Designing a nanobody against a mite adipose-secreted signaling protein

An asparagine stands out in a loop of our target, the adipose-secreted signaling protein of Pyroglyphidae mites: both its side chain and its backbone form hydrogen bonds with the starting nanobody. Every structure and binding effect here is computed, with nothing measured.

The target sequence: MSSNNVHHHENRVQFAEENDNLEHNSEIQIQISNELVANIHLGFLQINYKYEIKFSFESNEMIENQFDLNNSCTNDCHAQIIEIRSISKSKDDSNDNNNDNGDKLFEHQLTAHLFAFKEKFLKQTVSLLPLNPQSNKVLTFIFNARVLGKDKGTPLLKNGIQSIGYCPDDDDDEL

The starting nanobody: DVQLQASGGGSVQAGGSLRLSCVASQNISNFVAMGWYRQVPGSQRERVALIGSRKIIIAGSVEGRFTISRDNAKNSIYLQMNNLKPEDSAVYYCRAFSTSAYWGQGTQVTVSS

A model of the two together, with the target as the first chain:
């Protein structure tokens, strides 16, 4: 069993399953709830490094320029969303006149920065507030990582993650 | 389920001061941010001030005159408005952000010349 697992309830071994042969840990895993909360799993990072994280997800609504990237954070502020680009993926075979209700689909490509400031489990939550006062939507990203200490070697980063700096012992609260 | 109660509005002459208060029904340390917005008839609500965990934002039109603050023990935020101008006349609304955003009822501020 290649570990994709449904550890949740073991009274059925569902193997949704054969996809397991394709499992790679090289990709950032993202779970979306209600289209407003994204839980993002970064794998292993190294203590005191800053990272740029590029990831994407899909939804039915444009989010580029809809949220304030500068005024968000709910905890120690060691993560920040730098950029959001939304690209329409509507198919082009809607040949119709009355049409098109609807298959608006967007791919959102995001860039975030994160500082790995403590060892072991790291969780950083970033919430983006709407620019439009009429909107009540709050878009939240939860970054999860396992942070290796100095003596534990250099982690293999997932696709989309790259180091952008090292900040030992400095108090960089601006990230 | 989140209730925000704003108070402290009223009438004042230009140059005067007012202090708005907003009390939340829940522990405000759990909000991502809270702030004040204002609206004149015929316009959209505009952000006046916002206070988050590590950052305060003040609209340029009121910078230097308005100050936002937070008192977690009283579950409240405040807007101190000094050197008020007739242009500051509006209904002021408290707003809080968590997994969604919530509005309080407005309180009227009227500044006469």
């Amino acid at each position: 069993m290649s570990s994709n697992n449904v550890h949740h309830h073991e009274n059925r071994v569902q193997f949704a399953e054969e996809n397991d042969n394709l499992e790679h840990n090289s990709e950032i895993q993202i779970q979306i709830s209600n289209e407003l909360v994204a839980n993002i799993h970064l794998g292993f990072l190294q203590i005191n490094y800053k990272y740029e994280i590029k990831f994407s997800f899909e939804s039915n609504e444009m989010i580029e320029n809809q949220f304030d990237l500068n005024n968000s954070c709910t905890n120690d502020c060691h993560a920040q969303i730098i950029e959001i680009r939304s690209i329409s993926k509507s198919k082009d075979d809607s040949n119709d006149n009355n049409n098109d209700n609807g298959d608006k689909l967007f791919e959102h490509q995001l860039t975030a920065h994160l500082f790995a400031f403590k060892e072991k489990f790291l969780k950083q939550t970033v919430s983006l507030l709407p620019l439009n006062p009429q909107s009540n939507k709050v878009l939240t990203f939860i970054f999860n990582a396992r942070v290796l200490g100095k003596d534990k070697g250099t982690p293999l980063l997932k696709n989309g993650i790259q180091s952008i700096g090292y900040c030992p012992d400095d108090d960089d609260d601006e990230l | 389920d989140v209730q925000l109660q704003a108070s402290g509005g009223g009438s004042v002459q230009a140059g005067g001061s007012l202090r708005l208060s907003c009390v939340a029904s829940q522990n405000i340390s759990n909000f991502v941010a809270m702030g004040w917005y204002r609206q004149v008839p015929g316009s959209q609500r505009e952000r006046v001030a916002l206070i988050g965990s590590r950052k305060i934002i003040i609209a340029g039109s009121v910078e230097g005159r308005f100050t936002i603050s937070r008192d977690n023990a009283k579950n409240s935020i405040y807007l101190q408005m000094n050197n008020l101008k007739p242009e500051d006349s509006a209904v002021y609304y408290c707003r809080a952000f968590s997994t969604s955003a919530y509005w309080g009822q407005g309180t009227q501020v009227t500044v006469s010349s």

Numbering is sequential along each chain, with no antibody scheme. That asparagine is target Asn136, and it faces the binder's CDR3 loop. All substitutions are in the binder.

What happens with p.Val32His, at a CDR1 valine resting against target Ser127? The mutant is a far poorer predicted binder. No reliable complex emerges, and the larger, more polar ring may fit badly against the target's strand.

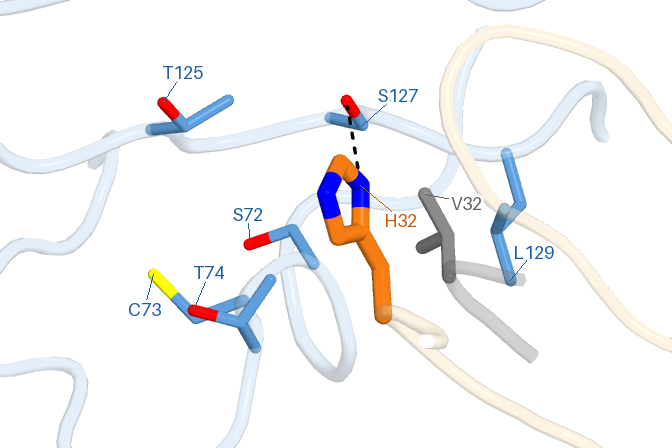
Binder p.Val32His near target Thr74, Ser127 and Leu129, with the old side chain gray, the new one orange and target residues blue. Throughout, dashed lines are the polar contacts of just the one model drawn; only those that persist from model to model count as bonds in the text.

How about p.Val32Thr with p.Arg54Lys and p.Ala101Pro, where the old residues touch target Ser127, Cys77 and Asn136, respectively? This is a poorer predicted binder, and its placement is uncertain. Proline has no backbone NH and could disturb the alanine's backbone pairing with target Asn136, but any of the substitutions might be responsible.

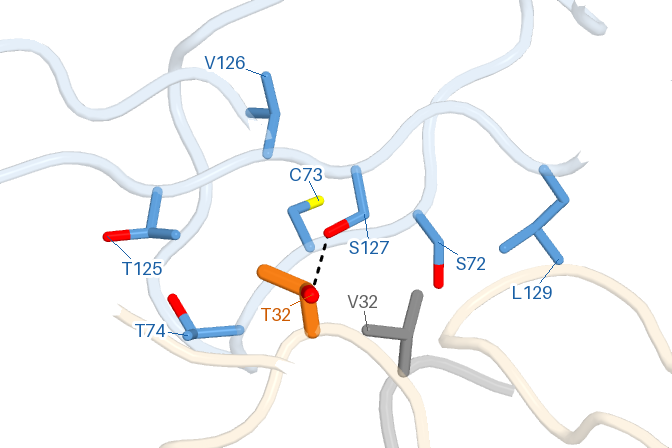
Binder p.Val32Thr near target Thr74, Ser127 and Leu129.

Binder Arg95, in CDR3, hydrogen-bonds to target Asn136 and the backbone of Pro133 and Ser135, so what does p.Arg95Leu do? It gives a far poorer predicted binder with no dependable pose. Leucine's side chain cannot donate hydrogen bonds, which probably leaves that target loop unanchored.

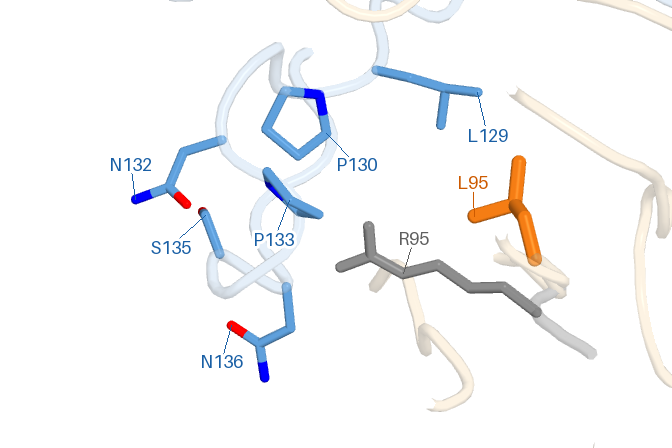
Binder p.Arg95Leu near target Pro133, Ser135 and Asn136.

In CDR2, binder Lys55 hydrogen-bonds to the backbone of target Asn70, and binder Ile57 leans on target Asn71. What follows from p.Lys55His with p.Ile57Glu? We get a better predicted binder, and both substitutions carry forward. The histidine only grazes target Asn71, while the glutamate hydrogen-bonds to it. A polar partner plausibly suits that amide, though neither substitution is tested alone.

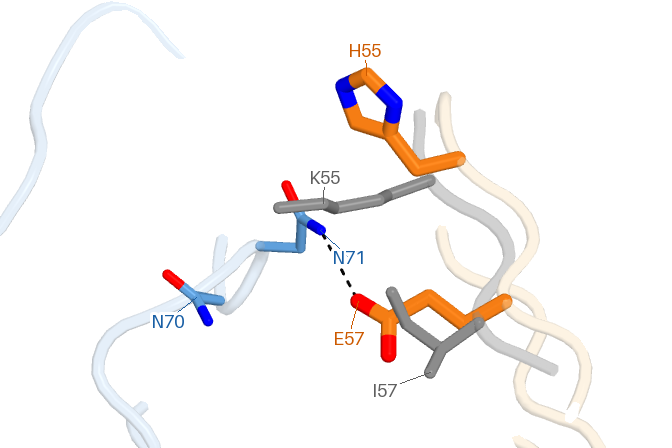
Binder p.Lys55His and p.Ile57Glu with target Asn70 and Asn71.

What of p.Ala101Asp, at the CDR3 alanine that lies against target Asn136 and pairs with its backbone? Compared with the best design so far, this is a far poorer predicted binder. It cannot be placed reliably, perhaps because a polar group is costly to bury where the backbones meet.

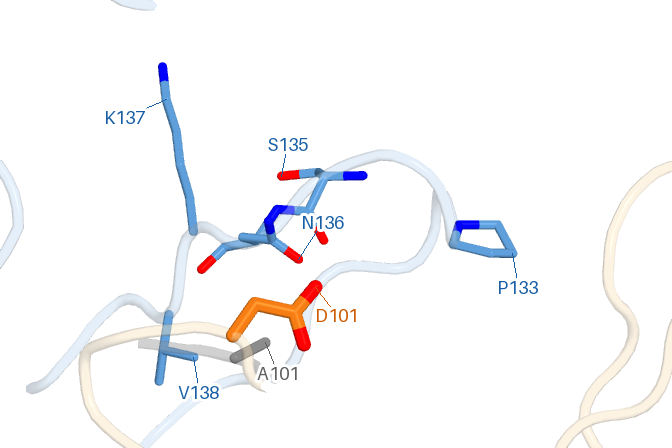
Binder p.Ala101Asp, laid onto the earlier pose, near target Ser135, Asn136 and Lys137.

Binder Arg54 now forms a salt bridge with target Asp76, and binder Phe97 covers target Leu129 and Pro130. How does p.Arg54Lys with p.Phe97Ala fare? A far poorer predicted binder results, without a convincing complex. Lysine keeps the charge, so loss of the ring from a hydrophobic patch is the likelier, though unproven, cause.

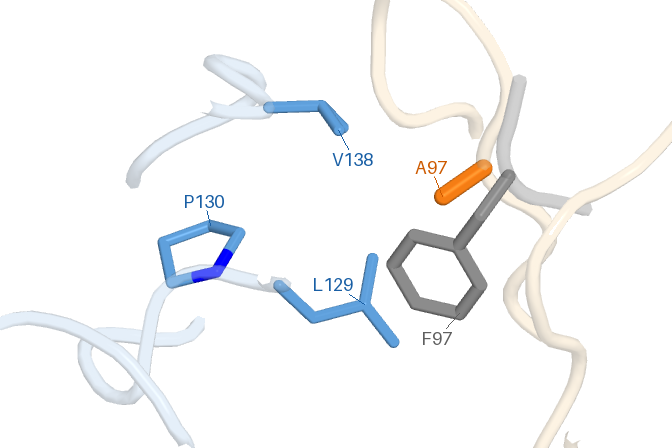
Binder p.Phe97Ala with target Leu129, Pro130 and Val138.

What if p.Phe97Tyr, on that same patch, joins p.Ala33Arg and p.Ser98Asn, where the old residues just brush target Leu129 and Val138, respectively? The mutant is a far poorer predicted binder, and its pose is unresolved. A long, charged arginine beside leucine looks unfavorable, but this combination cannot tell us which change matters.

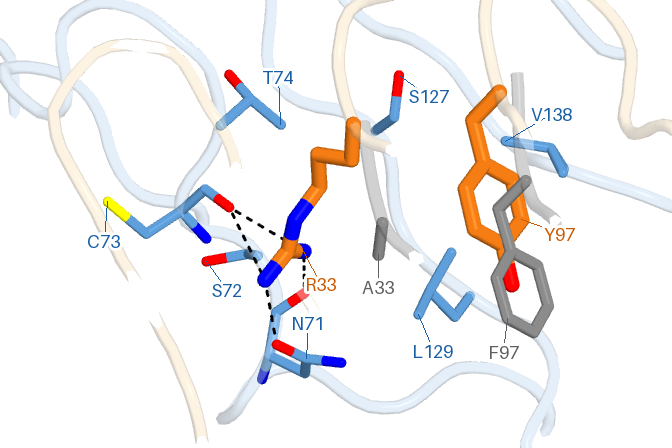
Binder p.Phe97Tyr and p.Ala33Arg near target Ser127, Leu129 and Val138.

Binder Ser100, in CDR3, hydrogen-bonds to the backbone of target Asn136. What would you expect of p.Ser100Tyr? It is a better predicted binder and becomes the best design so far. Tyrosine lies against target Asn136, suggesting that a broad ring is worth more here than the serine's hydrogen bond.

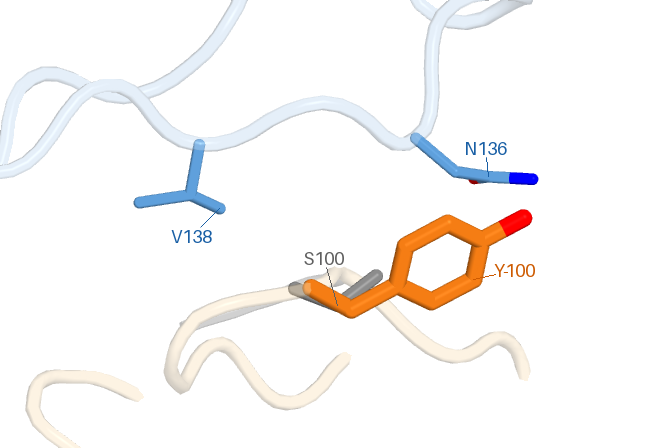
Binder p.Ser100Tyr with target Asn136 and Val138.

Back in CDR2, binder Ser53 hydrogen-bonds to target Thr74 and Asn75, while binder Glu57 bonds to target Asn71 near the like-charged Asp68. Where does p.Ser53Tyr with p.Glu57Arg take us? To a comparable predicted binder, so neither is kept. The tyrosine spreads over target Thr74 to Asp76 and hydrogen-bonds to the latter, and the arginine meets target Asn70. Binder Val32 and Gln44 gain contacts, but framework Arg47 loses its salt bridge to target Asp68, so gains and losses may cancel.

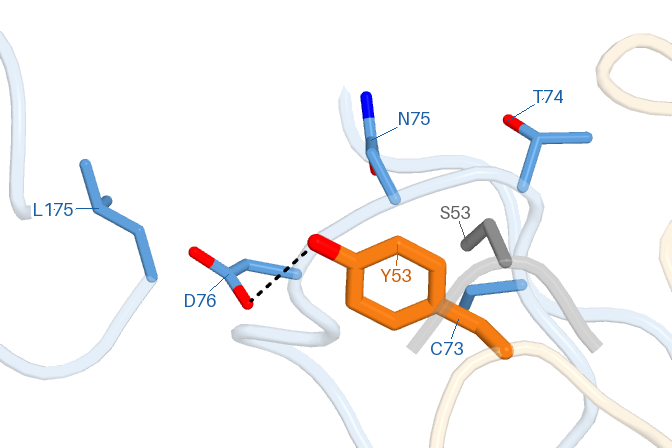
Binder p.Ser53Tyr with target Thr74, Asn75 and Asp76.

Binder Leu50, in CDR2, sits against target Asn71 and Leu129, and binder Thr99, in CDR3, skims target Val37 and Val138. What comes of p.Leu50Gln with p.Thr99Ala? The pair makes a poorer predicted binder. Glutamine scarcely reaches target Leu129, and alanine only brushes target Val138. Lost hydrophobic packing at position 50 is a reasonable suspect.

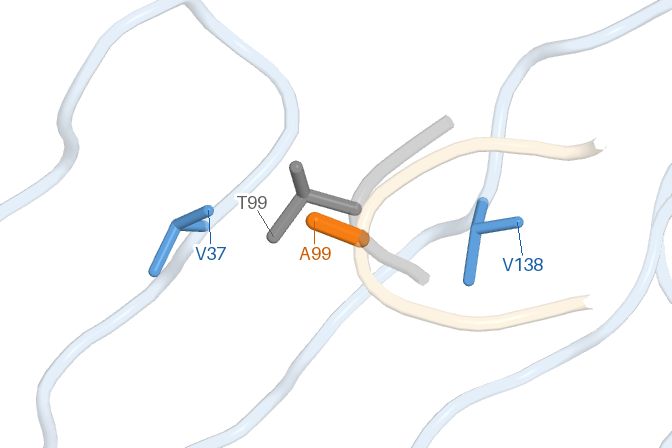
Binder p.Thr99Ala with target Val37 and Val138.

And p.Phe97Tyr alone, where the ring covers target Leu129, Pro130 and Val138? It is about as good a predicted binder, and phenylalanine stays. Tyrosine covers the same patch, while binder Tyr100 gains contact with target Leu36 and binder Arg95 loses its bond to target Asn136. The hydroxyl seems tolerated, which points to p.Ala33Arg or p.Ser98Asn in the earlier combination.

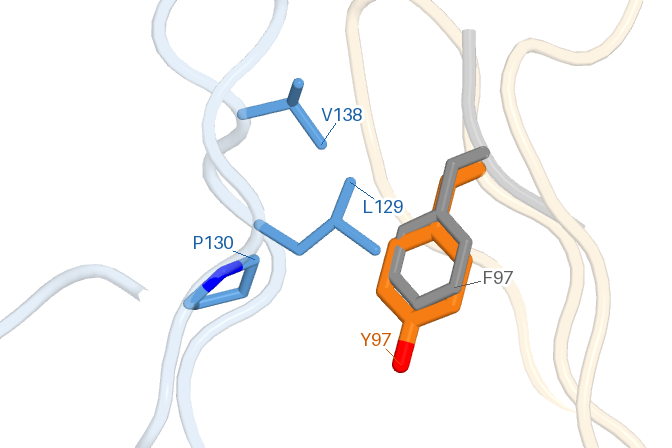
Binder p.Phe97Tyr with target Leu129, Pro130 and Val138.

What does p.Arg95Asn do, at the arginine bonded to target Pro133, Ser135 and Asn136? It yields a far poorer predicted binder. The asparagine merely grazes target Leu129, and the nanobody shifts, gaining some contacts but losing its Val32 and Leu50 packing against target Ser127 and Leu129. Taken with the leucine mutant, this suggests that the position needs both reach and hydrogen-bond donors.

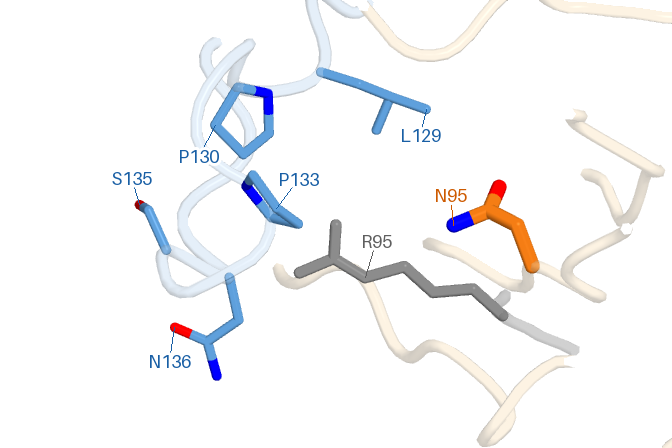
Binder p.Arg95Asn near target Leu129, Pro133, Ser135 and Asn136.

How does p.Ala101Asn fare, putting a neutral amide where alanine pairs with target Asn136? This mutant is a far poorer predicted binder, lacking a trustworthy pose. Since aspartate behaves similarly, negative charge alone is an unlikely explanation, and the spot probably disfavors larger polar side chains.

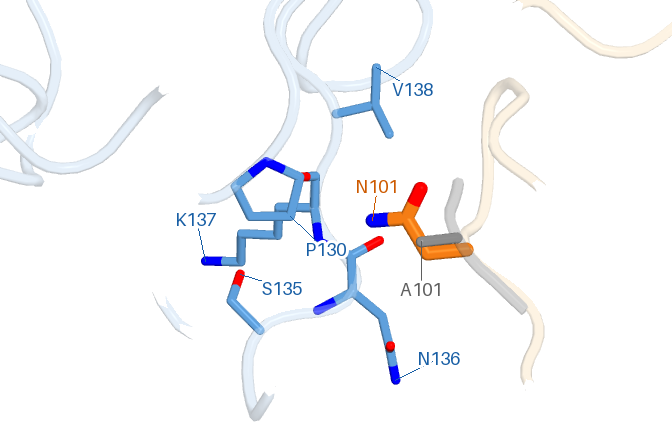
Binder p.Ala101Asn, laid onto the earlier pose, near target Ser135, Asn136 and Lys137.

Binder Ser53 bonds to target Thr74 and Asn75, binder His55 has no steady partner, and binder Thr99 skims target Val37 and Val138. What happens with p.Ser53Lys, p.His55Lys and p.Thr99Lys together? They make a better predicted binder, and all are kept. Binder Lys53 only grazes target Cys73, against which the restored Lys55 and Leu50 of the binder now settle. Binder Lys99 lies along target Asn34 and Leu36 and pairs backbones with target Val138, while binder Tyr100 also reaches target Leu36. Lysine's long hydrocarbon stem may matter more than its charge, though the credit cannot be divided.

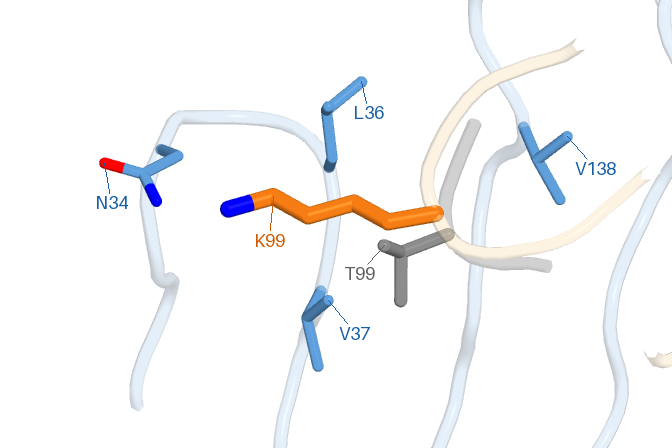
Binder p.Thr99Lys with target Asn34, Leu36 and Val138.

Binder Leu50 now touches target Cys73 and Leu129, binder Arg54 bonds to the backbone of target Asn75, and binder Tyr100 spans target Leu36 and Asn136. What about p.Leu50Ala, p.Arg54Glu and p.Tyr100Ser? The result is a far poorer predicted binder. The new residues make only glancing contacts, and binder Lys99 loses its hold on target Leu36 and Val138. Smaller side chains probably hollow out the interface, and the charge reversal near target Asp76 may add to the cost.

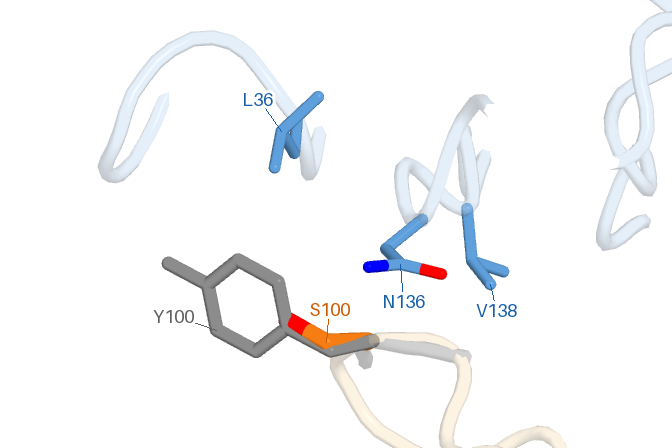
Binder p.Tyr100Ser with target Leu36, Asn136 and Val138.

Suppose we combine p.Val32Leu, p.Leu50Asp and p.Arg95Asn, where valine touches target Thr74 and Ser127, leucine touches target Cys73 and Leu129, and arginine bonds to target Pro133 and Ser135? We get a far poorer predicted binder, in a different pose. Binder Leu32 meets target Lys50, Gly165 and Cys167, while the aspartate and asparagine find no lasting partner. Removing hydrophobic and polar anchors together probably dislodges the nanobody.

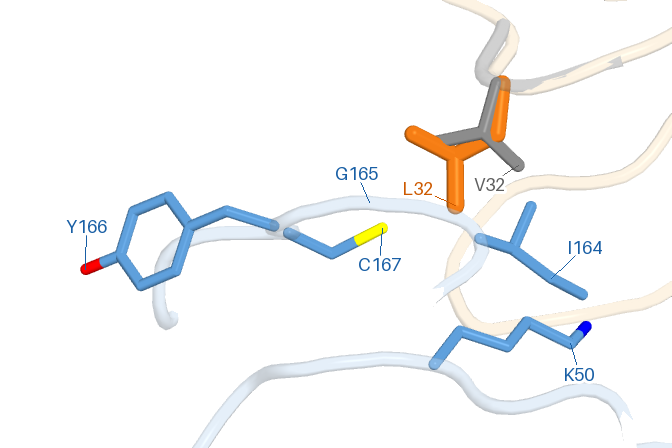
Binder p.Val32Leu near target Lys50, Gly165 and Cys167, with the old binder laid onto the new pose.

The best design overall carries p.Ser53Lys, p.Ile57Glu, p.Thr99Lys and p.Ser100Tyr, with position 55 back at lysine. It is a far better predicted binder than the start, and its interface is modelled with confidence.

Its sequence: DVQLQASGGGSVQAGGSLRLSCVASQNISNFVAMGWYRQVPGSQRERVALIGKRKIEIAGSVEGRFTISRDNAKNSIYLQMNNLKPEDSAVYYCRAFSKYAYWGQGTQVTVSS

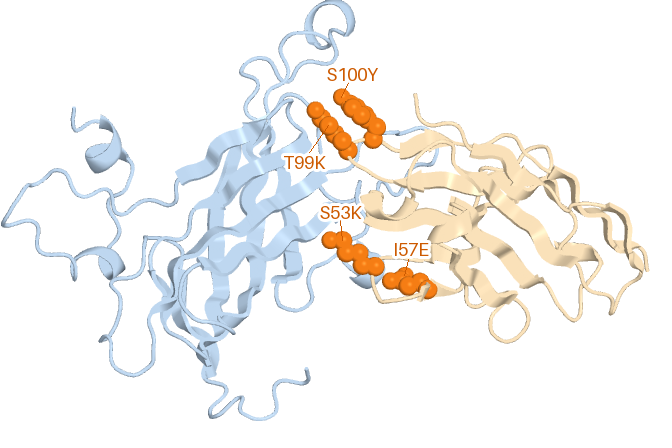
The final complex, with the target pale blue, the binder pale orange and side chains that differ from the start as orange spheres.

So what does this target want? In the binder's CDR3, the predictions favor arginine at 95 to reach the backbone of target Pro133 and Ser135, an aromatic ring at 97 over target Leu129, Pro130 and Val138, and tyrosine at 100 with a small alanine at 101 against target Asn136. Evidence from combined substitutions also supports lysine at 99 along target Leu36, leucine at 50 against target Cys73 and Leu129, and a polar residue such as glutamate at 57 beside target Asn71. A compact valine at 32 and the salt bridge from binder Arg47 to target Asp68 look worth keeping. The predictions argue against shortening binder Arg95, putting larger polar groups at 32 or 101, and stripping hydrophobic surface from 50, 97 or 100.